Scientist: The target is the bacterial RNA polymerase-binding transcription factor CarD: MFKNFRVGDMTVYPTQGVAEVLGIESREVAGNQTTFYMLRLIDSDRRIMIPLNKALSVGLRQVISEDEVQAVMGLLKTKPAKLTRQNWNRRYRGYLDKLKTGSLYDVAEVLRDLYLLRYEKPLSFGEKRLLDTARELLTTEISVATSADMKGIQDEIDDIFPPPEYELQAAAKNAEEDSTPSKKS

The starting minibinder is: QSLRDYEEVEALRKILAILREYNVPITPDEAAMYRAALERSGMSEAFKREQLAAIDENYEVYLEEQRQ

Folding the sequences together gives this model.
């Protein structure tokens, strides 16, 4: 598929999320004029420049179609063929490799697997960060693809993976602690 | 030398970081061009060594793709 983006287009930058093409600019690099996409990540406002001739190799792609959104959401509801129990470093590397493919299907697999792991035990700090990253990548791209708000997408995901009991109990305790304590005799 | 020289080297560093992060191949012409730019720069030997190693890694990706 030919991916020649124009100013104003939305594109997906693997592991970083949805970006807007702000401009196409030429600059001298190593004695040669090199043309860049000037990108803005819509979630963070970070600016990134990518040479046009490397965009495809980096994995820059179009936002998925609405039909693909349905397939991605369906994938979240499937059971994984195998839920790996390797040490954290190997699991982390495997998840990062999937995120780097640029495929939202791979992002969805990572998200599903981490959500399912959450039911077995509380996630570690690193696992929570990776889950949050995958969740944000998924919801942002689907929101752009469908022109729906992110909250609605997040609610759909939460309906697929409701919080485990230990998280609900922790949330209830925090709400009680935030209220004004009553005095006792 | 000039502010332009620093800006060119900084742009090169950012490009190479992206290419390394995503394991993107670079061609023989690009490798030669980037190596020459680093060698011309007034940057530290440690910086040059790091960036040359990165260029070598991405060039090896290119060579491997040619074998397939």
């Amino acid at each position: 598929m030919f991916k020649n983006f124009r100013v104003g287009d939305m594109t997906v930058y693997p592991t970083q999320g949805v970006a807007e093409v702000l401009g196409i600019e030429s600059r001298e690099v190593a004695g040669n004029q090199t043309t860049f996409y000037m990108l803005r990540l819509i979630d963070s406002d970070r600016r990134i420049m990518i040479p046009l001739n490397k965009a495809l190799s980096v994995g820059l792609r179009q936002v998925i179609s609405e039909d693909e959104v349905q397939a991605v959401m369906g994938l979240l509801k499937t059971k994984p063929a195998k839920l790996t129990r390797q040490n954290w470093n190997r699991r982390y590397r495997g998840y990062l490799d999937k995120l780097k493919t640029g495929s939202l299907y791979d992002v969805a697999e990572v998200l599903r697997d981490l959500y399912l792991l959450r039911y077995e035990k509380p996630l570690s700090f690193g696992e929570k960060r990776l889950l949050d990253t995958a969740r944000e990548l998924l919801t942002t791209e689907i929101s752009v693809a469908t022109s729906a708000d992110m909250k609605g997408i997040q609610d759909e995901i939460d309906d697929i993976f409701p919080p485990p009991e230990y998280e609900l109990q922790a949330a209830a305790k925090n709400a009680e602690e935030d209220s004004t304590p009553s005095k006792k005799s | 030398q000039s502010l332009r020289d620093y800006e060119e080297v900084e742009a090169l560093r950012k490009i190479l970081a992206i290419l390394r992060e995503y394991n993107v191949p670079i061609t023989p012409d690009e490798a030669a061009m980037y190596r020459a730019a680093l060698e011309r720069s007034g940057m530290s030997e440690a910086f040059k060594r790091e960036q040359l190693a990165a260029i070598d890694e991405n060039y090896e990706v290119y060579l491997e793709e040619q074998r397939q």

Colleague: All the structures and binding outcomes here are computational estimates, and none has been measured.

Scientist: The binder's M33 rests against CarD's A30 and N32. What does M33R do?

Colleague: It scores below the starting design, which remains our template. No reliable binding pose emerges, perhaps because a charged side chain suits this small loop surface poorly.

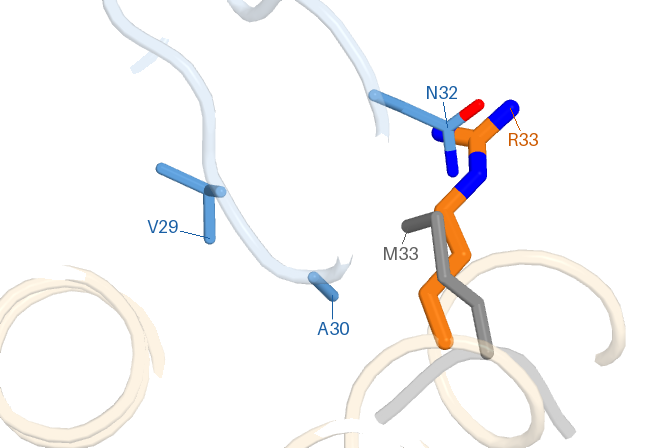
M33R overlaid on the template's pose, with the old side chain gray, the new one orange and CarD's V29, A30 and N32 blue. These views use one predicted model apiece and draw its polar contacts as dashes; the text counts only contacts that most of the models share.

Scientist: Y22, in the first helix, touches CarD's Y13, P14 and V58 and hydrogen-bonds to T15 and the P14 backbone. How about Y22H?

Colleague: Predicted affinity holds about level, so tyrosine stays. Histidine touches the target's Y13 and P14 and hydrogen-bonds to Y13, which may offset the lost bonds.

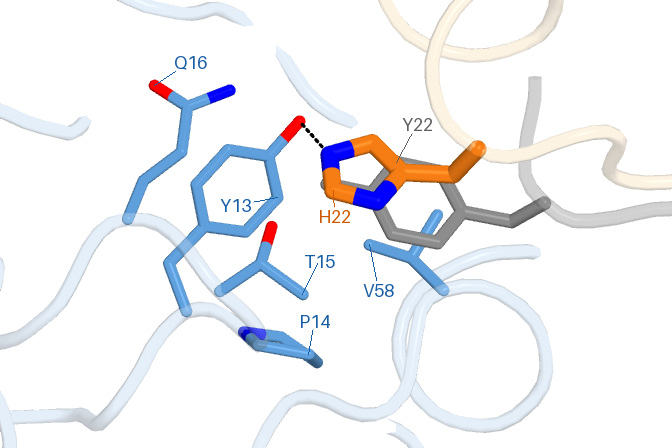
Y22H beside CarD's Y13, P14, T15 and V58.

Scientist: What about A11I, K14H and A37F together? A11 grazes CarD's V29, K14 has no steady partner, and A37, in the second helix, meets CarD's A30.

Colleague: Predicted affinity rises sharply, and this mutant becomes the template. I11 lies against the target's R27, V29 and F36, H14 touches M49 and hydrogen-bonds to its backbone, and F37 still meets A30. Fuller coverage of CarD's strands probably helps, though no single substitution can take the credit.

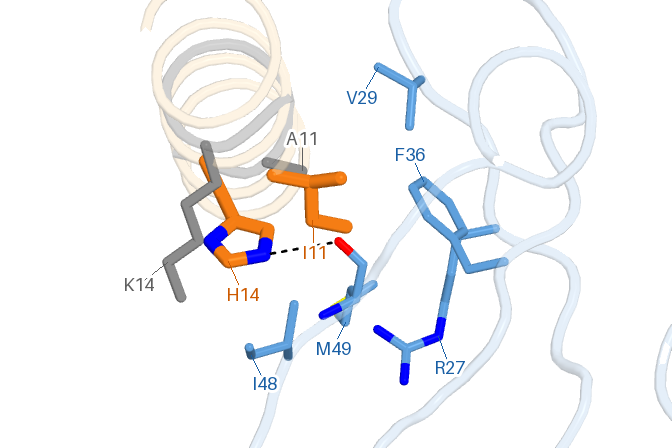
A11I and K14H with CarD's R27, V29, F36 and M49.

Scientist: In a binder loop, P25 hydrogen-bonds through its backbone to CarD's K54. And P25D?

Colleague: That scores far below the template. The bond survives, so the contacts don't explain it. Proline's rigidity may help shape the loop.

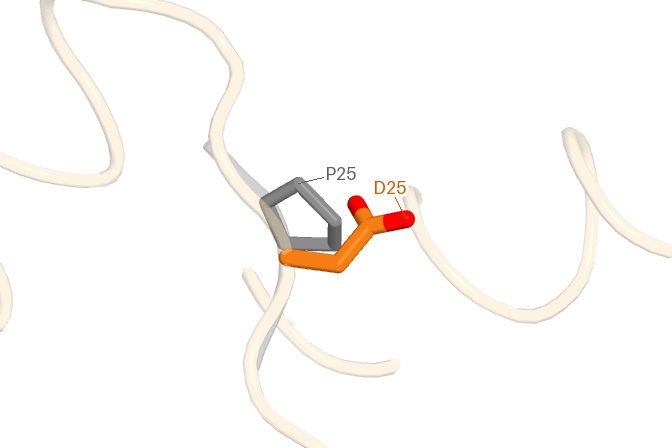
P25D, with no target residue near enough to draw.

Scientist: Y22 still has its original contacts around CarD's P14. How does Y22H fare on this template?

Colleague: It again scores about the same and isn't kept. Histidine bonds to the target's Y13, while the binder's E21 trades its bonds with CarD's K100 for one with Q16, possibly an even exchange.

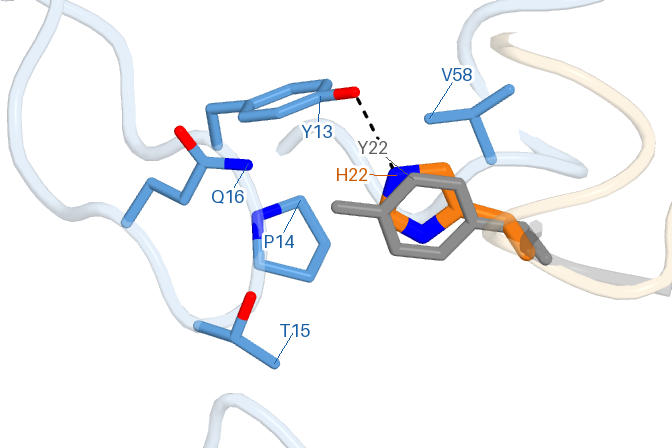
Y22H among CarD's Y13, P14, Q16 and V58.

Scientist: Suppose we combine V24L, E30W and M33L. V24 sits on CarD's S57 and V58, E30 forms a salt bridge with its K54, and M33 touches its N32.

Colleague: Predicted affinity falls steeply, and the binder can't be placed with confidence. Tryptophan cannot form that salt bridge and leucine may crowd the target's helix, but their effects aren't separable.

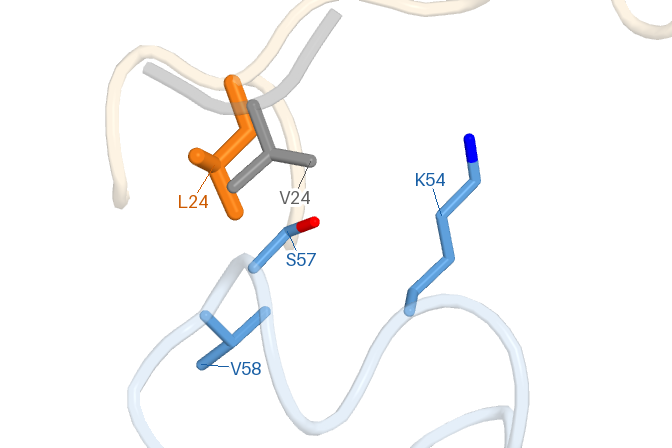
V24L overlaid on the template's pose, near CarD's K54, S57 and V58.

Scientist: L19 leans on the target's K54 from the first helix. What happens with L19W?

Colleague: The mutant scores below the template. Tryptophan still meets K54, but the binder's I15 loses CarD's F36, suggesting that the bulky ring nudges the helix.

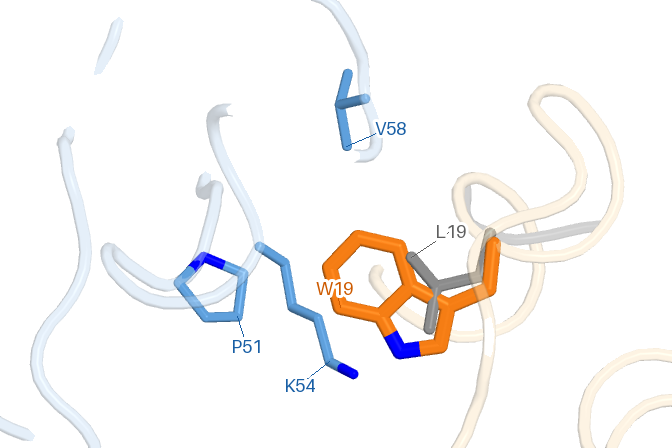
L19W with CarD's P51, K54 and V58.

Scientist: And Y22M, I26D and M33W? Y22 has its network around CarD's P14, I26 in the loop brushes CarD's K54, and M33 meets its N32.

Colleague: There is a large fall in predicted affinity, with no dependable pose. Losing tyrosine's ring and hydroxyl could contribute, as could either of the other substitutions.

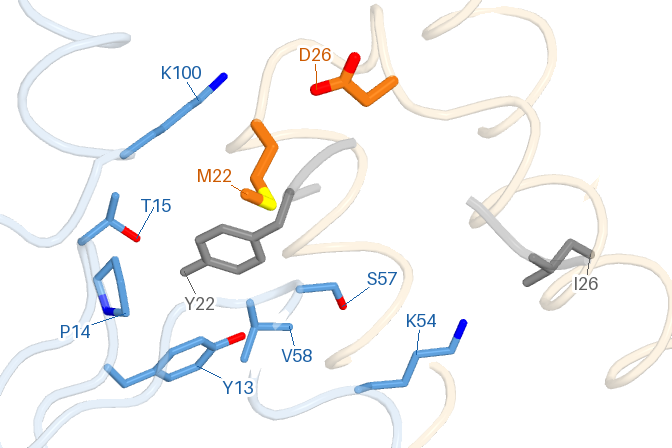
Y22M and I26D with CarD's Y13, P14, T15 and K54.

Scientist: The binder's R13, in the first helix, makes no lasting target contact. What does R13E do?

Colleague: It scores above the template and replaces it. Glutamate has no steady partner either, but the binder's L3 gains contacts with CarD's E25 and S26. The effect seems indirect, perhaps through the changed charge.

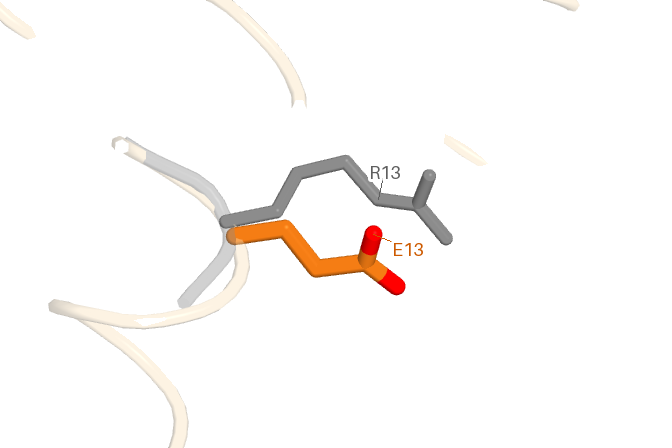
R13E, with no target residue close enough to show.

Scientist: Take E7D, E8Q and Y22I. E7 skims CarD's R27, E8 touches its V29 and bonds to the A30 backbone, and Y22 bonds to its P14 and T15.

Colleague: Together they score far below the template. Q8 keeps the backbone bond and adds another to CarD's G31, but I22 loses both hydrogen bonds, and the binder's L3 leaves CarD's E25 and S26. Those losses plausibly outweigh the gains.

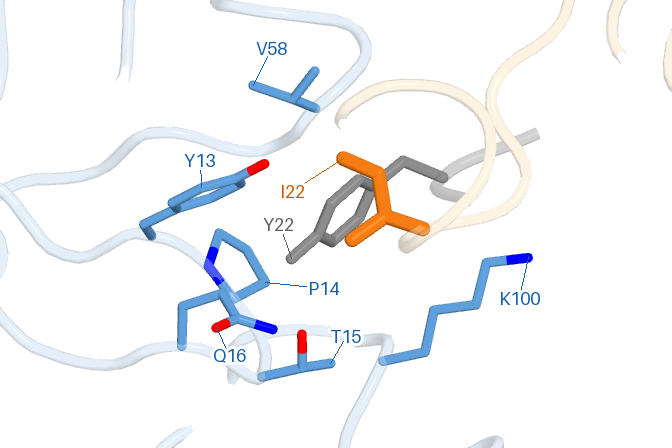
Y22I beside CarD's Y13, P14, T15 and V58.

Scientist: Y6, in the binder's opening loop, touches CarD's M49 and makes a backbone hydrogen bond to its R27. What about Y6F?

Colleague: Predicted affinity is essentially unchanged, and the template stays. Phenylalanine preserves both contacts, so the hydroxyl looks dispensable.

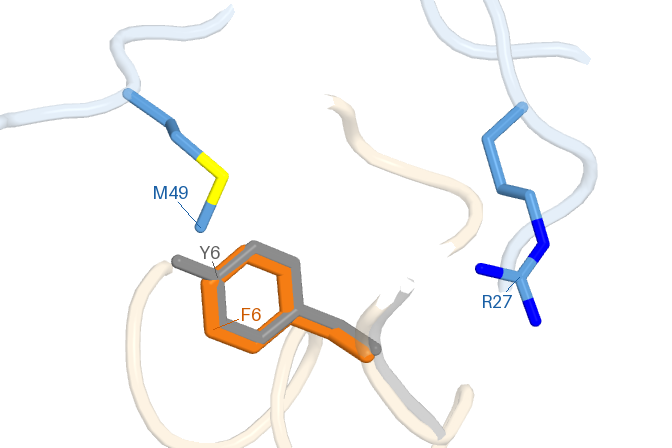
Y6F with CarD's R27 and M49.

Scientist: And Y6F with I11V and L12M? I11 covers the target's R27, V29 and F36, and L12 also rests on V29.

Colleague: Predicted affinity falls. F6 keeps its contacts, but V11 no longer reaches CarD's R27, and M12 only grazes V29. Since Y6F alone is neutral, looser packing at 11 or 12 is the likelier cause.

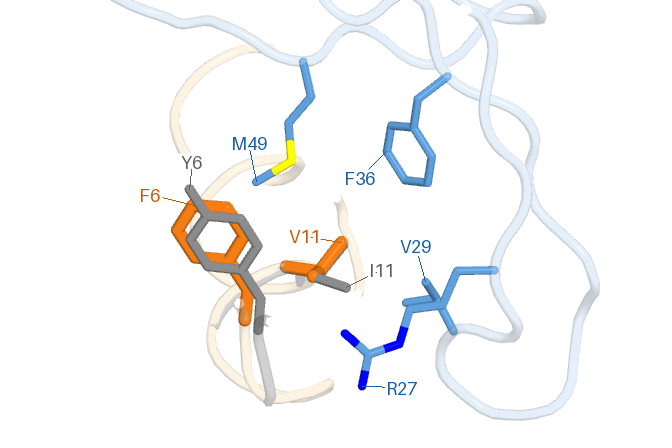
I11V and Y6F against CarD's R27, V29, F36 and M49.

Scientist: What does E8V do, given that E8 touches CarD's V29 and bonds to its A30 backbone?

Colleague: It scores below the template. Valine keeps the V29 contact but its side chain cannot hydrogen-bond, and the binder's L3 again loses CarD's E25 and S26. A polar group here may help hold this end in place.

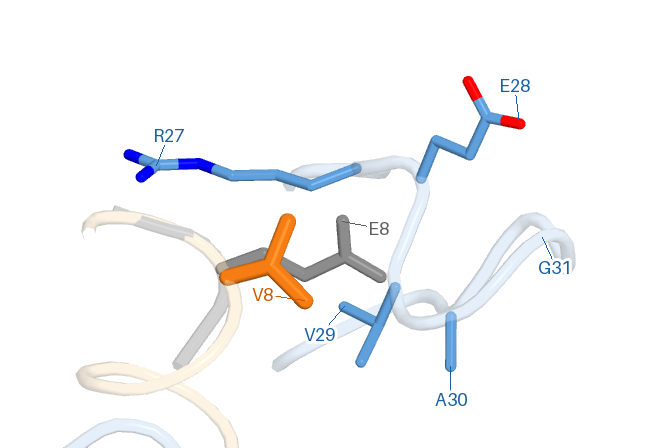
E8V near CarD's E28, V29, A30 and G31.

Scientist: Consider L3Y, L19W and P25T. L3 nestles among CarD's E25, S26, R27, F36, M38 and M49, while L19 and P25 both contact its K54.

Colleague: This mutant scores far below the template and has no trustworthy pose. L19W is already unfavorable alone. Tyrosine may also fit poorly in leucine's place, and threonine may loosen the loop.

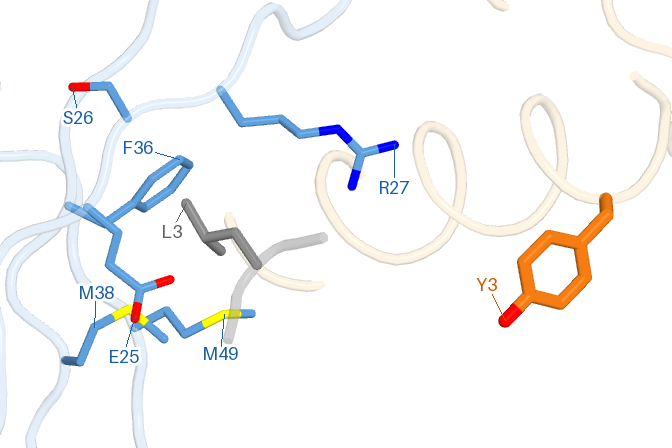
L3Y overlaid on the template's pose, among CarD's E25, R27, F36, M38 and M49.

Scientist: How about E8N, L12A and Y34H? E8 and L12 touch CarD's V29, E8 bonds to its A30, and Y34 meets that alanine from the second helix.

Colleague: Predicted affinity falls a long way. N8 bonds to the target's R27 instead, while A12 and H34 hardly reach V29 and A30. The shorter side chains probably leave that patch poorly covered, though their shares are unknown.

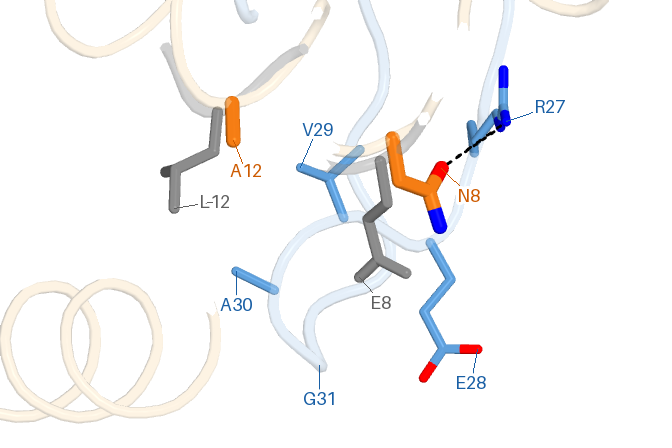
E8N and L12A with CarD's R27, V29 and A30.

Scientist: Which design comes out best?

Colleague: The one carrying A11I, R13E, K14H and A37F, which scores far above the start and has a confidently predicted interface: QSLRDYEEVEILEHILAILREYNVPITPDEAAMYRAFLERSGMSEAFKREQLAAIDENYEVYLEEQRQ

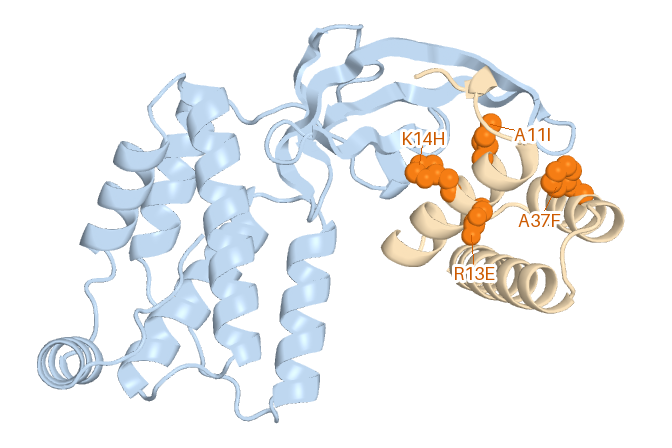
The final complex, with CarD pale blue, the binder pale orange and the side chains changed from the start as orange spheres.

Scientist: So what does CarD want from a binder?

Colleague: The predictions favor hydrophobic coverage of its strands around V29, F36 and M49, supplied by the binder's L3, Y6, I11, L12 and I15, with Y34 and F37 over CarD's A30. Position 6 accepts tyrosine or phenylalanine. Polar side chains at binder positions 8 and 14 reach the target's backbone, and glutamate is preferred to arginine at 13 despite making no steady contact.

Near CarD's Y13 and P14, they favor a ring that can hydrogen-bond at binder position 22, either tyrosine or histidine. Around CarD's K54 and V58, they favor keeping the binder's L19, V24, P25 and acidic E30, although V24 and E30 are changed only in combination. The clearest things to avoid are valine at 8, tryptophan at 19, aspartate in place of P25 and arginine at 33, along with combinations that shorten the side chains covering CarD's V29.